The target was a pyridoxamine 5'-phosphate oxidase N-terminal domain-containing protein from Microbacteriaceae.

Target sequence: MLPALSDIAEREYVLLTTFRRTGVPVATPVWIVRDGEHLLITTGADSGKVKRLRHTARITLAPCDARGRVTEDIEPVAAIAIVDASGPTMERVDRALAGKYGLKHKMIRASQRLKRTTSGSVALVVT

Starting minibinder: QSLSSEDAIDFFFFQLRQLVDDGGSEETIEALLEIIREFFKDDPASYEKVVRLFEEFLREREQ

All structures and binding outcomes here were computed, and none came from an experiment.

The first variant combined F11L and Q15R in the binder's first helix. Phe11 had packed on target Trp31, Lys104, Met107 and Ile108, while Gln15 touched Ile108 and hydrogen-bonded to Ser111. The variant was predicted to perform better than the starting design and became the incumbent. Leu11 and Arg15 kept the same partners, and binder Leu3 reached target Met107. Leucine may have fitted this largely hydrophobic patch more easily, but neither mutation was tested alone.

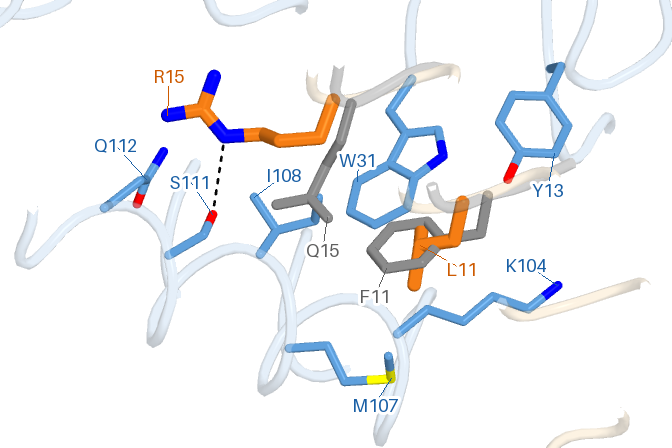
F11L and Q15R beside target Trp31, Lys104, Met107, Ile108 and Ser111, with old side chains gray, new ones orange and target residues blue. Throughout, dashed lines are the polar contacts of just the one model drawn; some don't hold up in repeat predictions, and the text doesn't count them.

R61K changed a third-helix arginine that had no stable contact with the target. It was modelled as binding-neutral and was not kept. Lysine made no lasting contact either, and it preserved the charge.

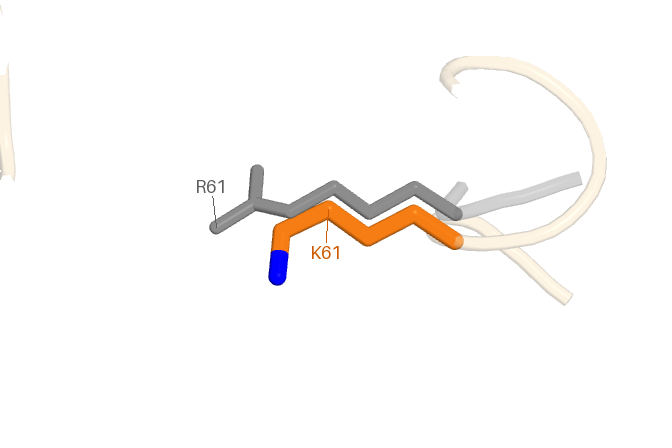
R61K, with no target residue near enough to draw.

Q1I and K49N came together. The binder's terminal Gln1 had grazed target Leu103, and its third-helix Lys49 lay near the like-charged target Arg67. The variant kept its predicted affinity, and the incumbent stayed. Ile1 also only grazed Leu103, while Asn49 removed the charge pairing without finding a partner.

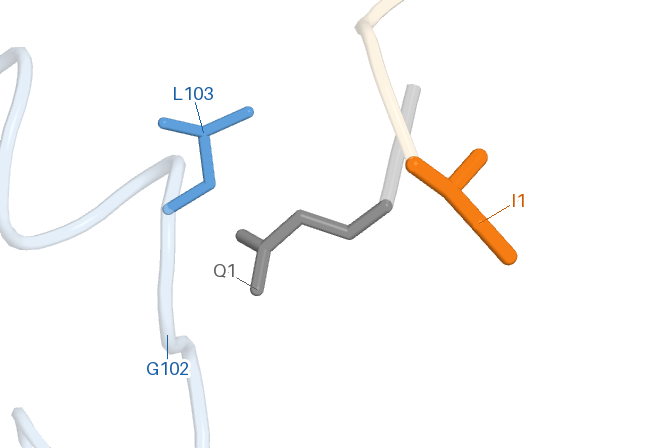
Q1I beside target Gly102 and Leu103.

L32M altered a second-helix leucine that had rested on target Leu114. This variant performed better than the incumbent in the predictions and replaced it. Met32 packed on target Ser111 instead, and binder Asp22 added packing on target Thr43. The flexible methionine may have settled more comfortably against the target helix.

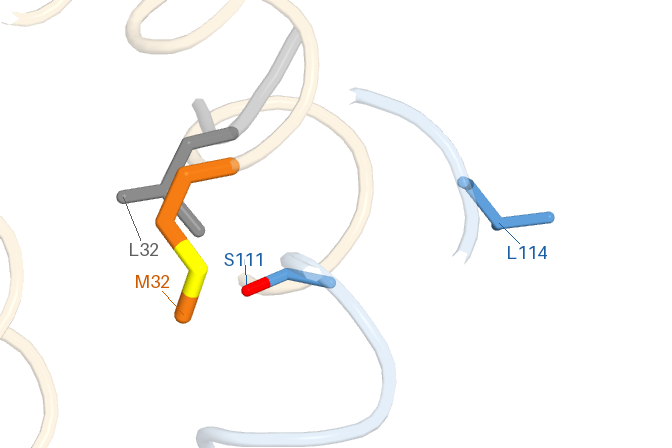
L32M beside target Ser111 and Leu114.

L3E was paired with D22K. Leu3, in the binder's opening loop, had packed on target Lys104 and Met107. First-helix Asp22 had hydrogen-bonded to target Thr43 and the Gly44 backbone, touched Ser47 and formed a salt bridge with target Lys49. The pair was predicted to hinder binding severely and was dropped. No reliable bound arrangement emerged. Charging a hydrophobic contact and reversing the charge of a salt-bridge partner could each have contributed.

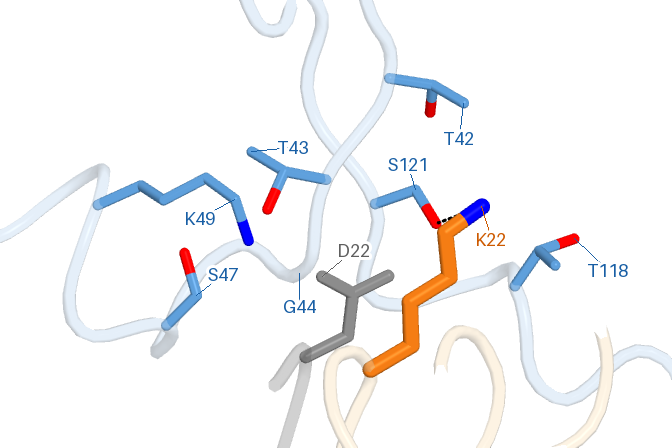
D22K among target Thr43, Gly44, Ser47 and Lys49.

R15H replaced the arginine lying against target Ile108. The variant retained its computed affinity, so Arg15 stayed. His15 packed on target Ile108 and Gln112, which suggested that a full positive charge was unnecessary here.

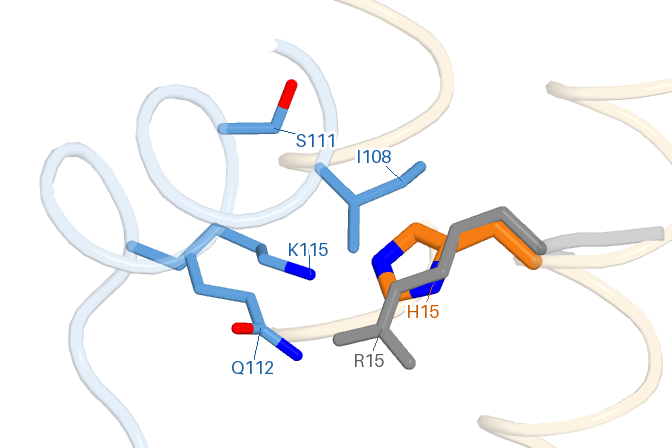
R15H near target Ile108, Ser111, Gln112 and Lys115.

A31G removed a second-helix methyl group that had touched target Lys115. Predicted performance was on par with the incumbent, which remained. Gly31 made no steady contact, and binder Glu6 gained a salt bridge to target Arg67. The alanine contact was probably minor, or its loss was offset.

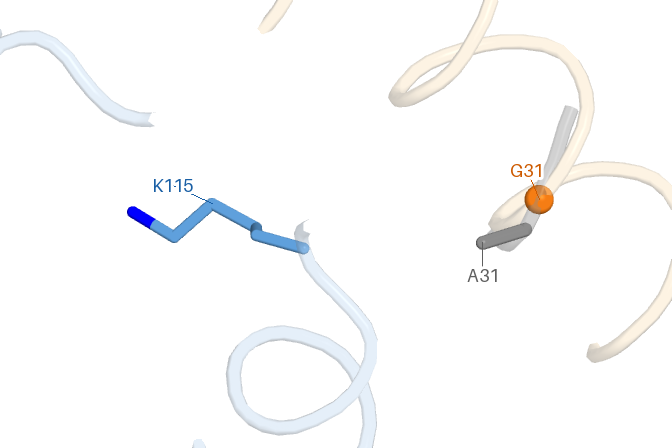
A31G beside target Lys115.

D10R and E27S were tried together. First-helix Asp10 had packed on target Ala66 and formed a salt bridge with Arg67, whereas second-helix Glu27 only brushed target Lys115. In the model, the pair greatly hindered binding and was discarded. The binder shifted, Arg10 paired with target Glu12, and Ser27 had no stable partner. Binder Arg17 lost a hydrogen bond to the target Ala27 backbone, and binder Asp22 lost packing on target Thr43 and Gly44. Reversing the charge beside Arg67 seemed the likelier cause, though it was not isolated.

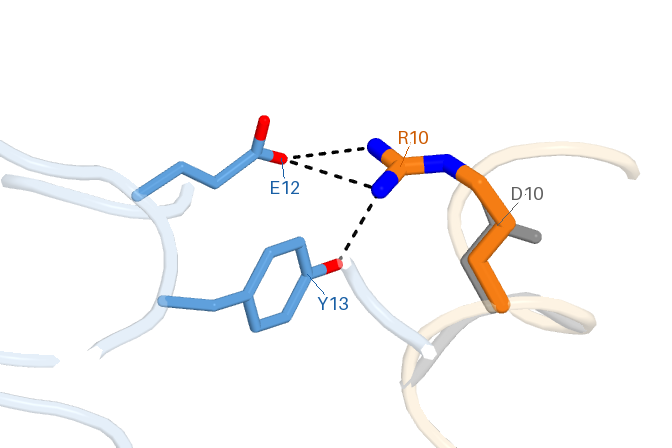
D10R near target Glu12 and Tyr13, with the old binder superimposed on the new pose.

L11V shortened the leucine set against target Trp31, Lys104, Met107 and Ile108. The variant was expected to keep its affinity, and Leu11 was retained. Val11 lost Trp31 but held the others, apparently enough hydrophobic packing, even though the salt bridge from binder Asp10 to target Arg67 also disappeared.

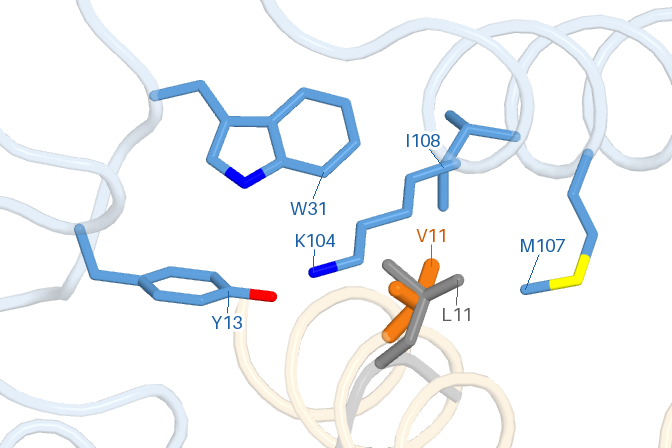
L11V among target Trp31, Lys104, Met107 and Ile108.

L11I changed the same leucine, alongside F13R at a first-helix phenylalanine that had packed on target Arg67. The variant was predicted to perform far worse than the incumbent and was set aside. Ile11 kept the same partners as valine had. Arg13 still touched Arg67 but brought a like charge to it, and binder Leu53 lost its contact there. Since valine had been tolerated, repulsion from Arg13 was the more plausible explanation, although the mutations were not separated.

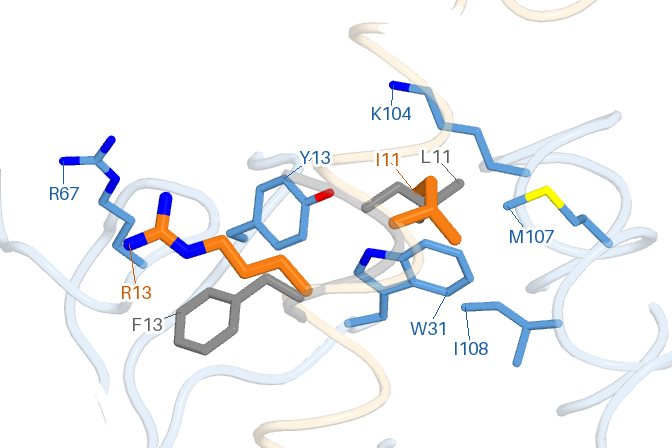
L11I and F13R with target Trp31, Arg67, Lys104, Met107 and Ile108.

E6W and F39Y followed. First-helix Glu6 had lightly touched target Arg67, and second-helix Phe39 had packed on target Met107. The pair was computed to be binding-neutral and was not carried forward. Trp6 only skimmed Arg67 and Tyr39 stayed on Met107, so the added bulk appeared to find little new surface.

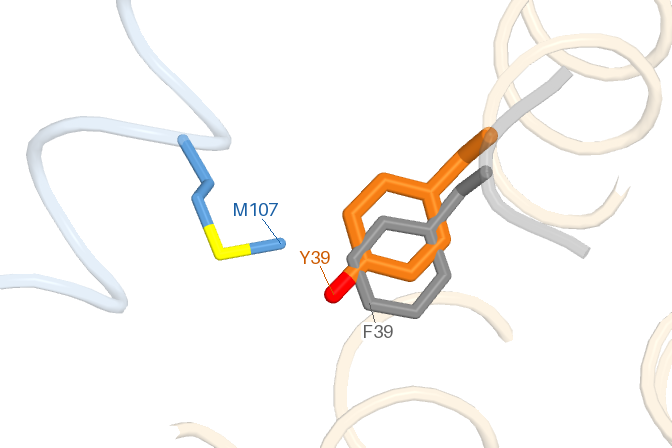
F39Y beside target Met107.

F14E replaced a first-helix ring that had nestled against target Tyr13, Pro29, Val30 and Trp31. The variant lost a great deal of predicted affinity and was rejected. The binder could no longer be placed with confidence. Glutamate probably removed key packing while putting a charge against a nonpolar surface.

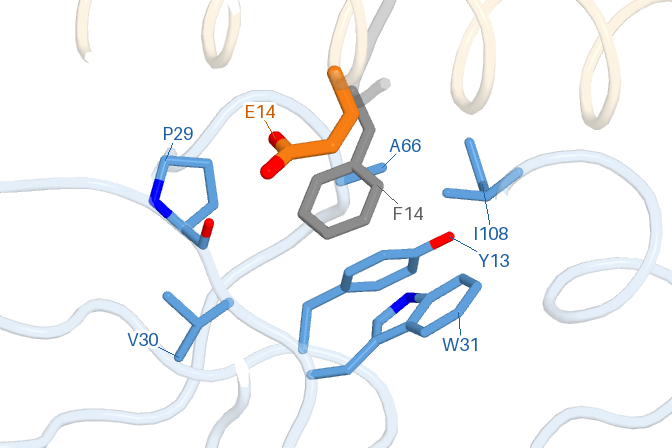
F14E among target Tyr13, Pro29, Val30 and Trp31.

D22R changed, on its own, the aspartate that engaged target Thr43, Gly44, Ser47 and Lys49. Modelled performance was worse than that of the incumbent, which stayed. The binder moved, and Arg22 hydrogen-bonded to target Thr42 and touched Gly44. Binder Asp21 took over the salt bridge to target Lys49, but binder Leu3 and Leu11 lost target Met107 and Trp31, respectively. A long, positive side chain seemed ill-suited to a site that had held a short acid.

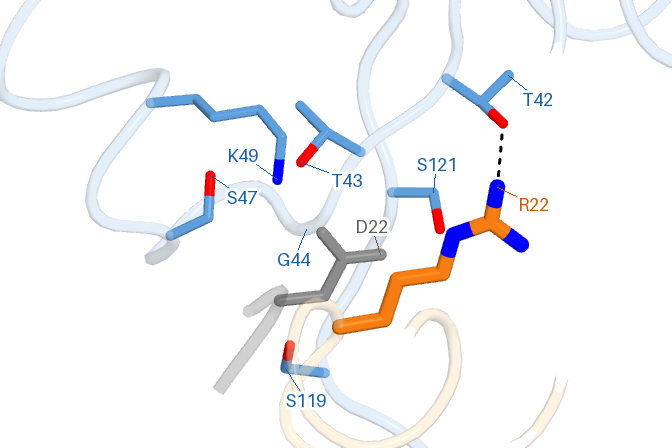
D22R near target Thr42, Thr43, Gly44 and Lys49.

L11Q put an amide in place of the leucine packed on target Trp31, Lys104, Met107 and Ile108. It was predicted to hinder binding strongly and was not kept. Gln11 made only glancing contact with target Tyr13, Lys104 and Ile108, and binder Leu3 lost target Met107. Because the smaller valine had sufficed, polarity was the likely problem.

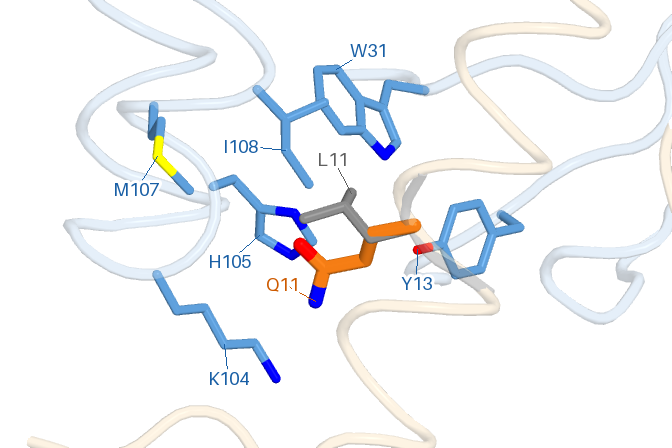
L11Q among target Tyr13, Trp31, Lys104, Met107 and Ile108.

F12Y added a hydroxyl to a first-helix ring resting on target Met107. The variant gained predicted affinity and became the incumbent. Tyr12 stayed on Met107, while binder Arg15 regained its hydrogen bond to target Ser111 and binder Ala31 packed on target Leu114. A subtle reseating may have helped, but the contacts showed no direct role for the hydroxyl.

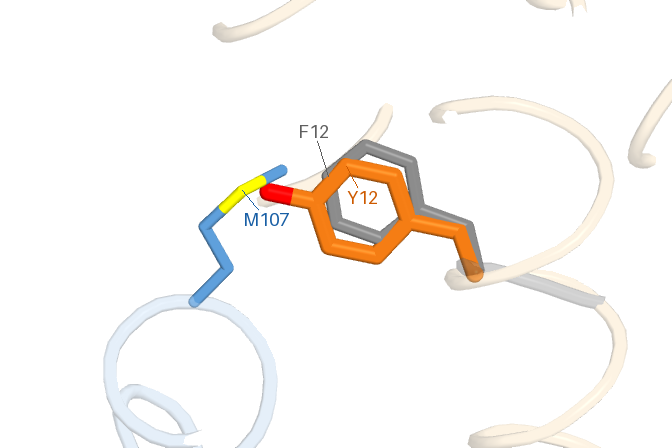
F12Y beside target Met107.

Y12V exchanged that ring on target Met107 for a small branched side chain. The variant performed worse than the incumbent in the calculations, so Tyr12 remained. Val12 scarcely reached Met107, and binder Leu3, Asp10 and Leu11 lost packing on target Lys104, Ala66 and Ile108, respectively. Valine was probably too short to replace an aromatic ring against the methionine.

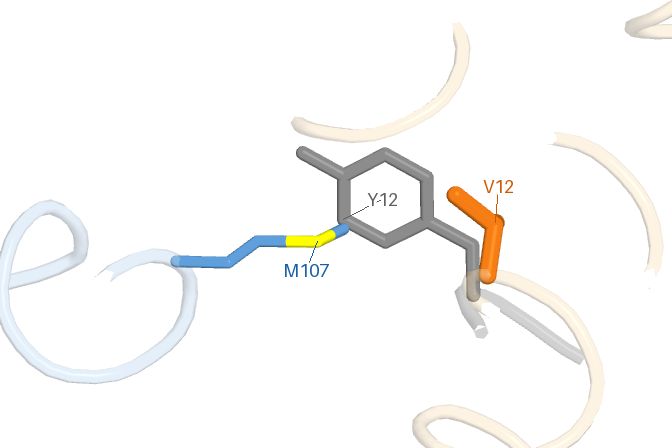
Y12V beside target Met107.

The best design carried F11L, F12Y, Q15R and L32M. It had a confidently modelled interface and was predicted to bind far better than the starting design.

Final sequence: QSLSSEDAIDLYFFRLRQLVDDGGSEETIEAMLEIIREFFKDDPASYEKVVRLFEEFLREREQ

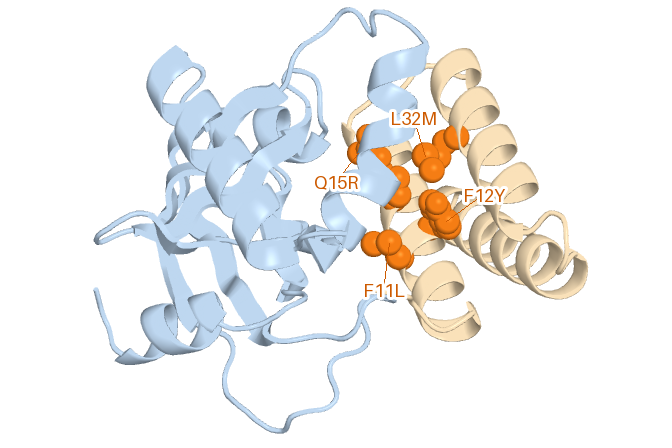
The final complex, with the target pale blue, the binder pale orange and the side chains that differ from the start shown as orange spheres.

The predictions favored a binder whose first helix carried the interface. Its hydrophobic face called for phenylalanine at position 14 against target Tyr13, Pro29, Val30 and Trp31, a nonpolar residue such as leucine or valine at 11 against target Met107 and Ile108, and an aromatic ring at 12, with tyrosine the best tried. Position 15 accepted arginine or histidine, and methionine was preferred to leucine at 32, beside target Ser111.

Around that core, the predictions favored Asp22 facing target Thr43, Gly44 and Lys49. On the weaker evidence of paired mutations, they also favored Asp10 and Phe13 beside target Arg67. Changes at binder positions 1, 6, 31, 39, 49 and 61 made little predicted difference. The substitutions to avoid were polar or charged side chains at 11 and 14, a small one at 12, and positive charge at 22 and probably at 10 and 13.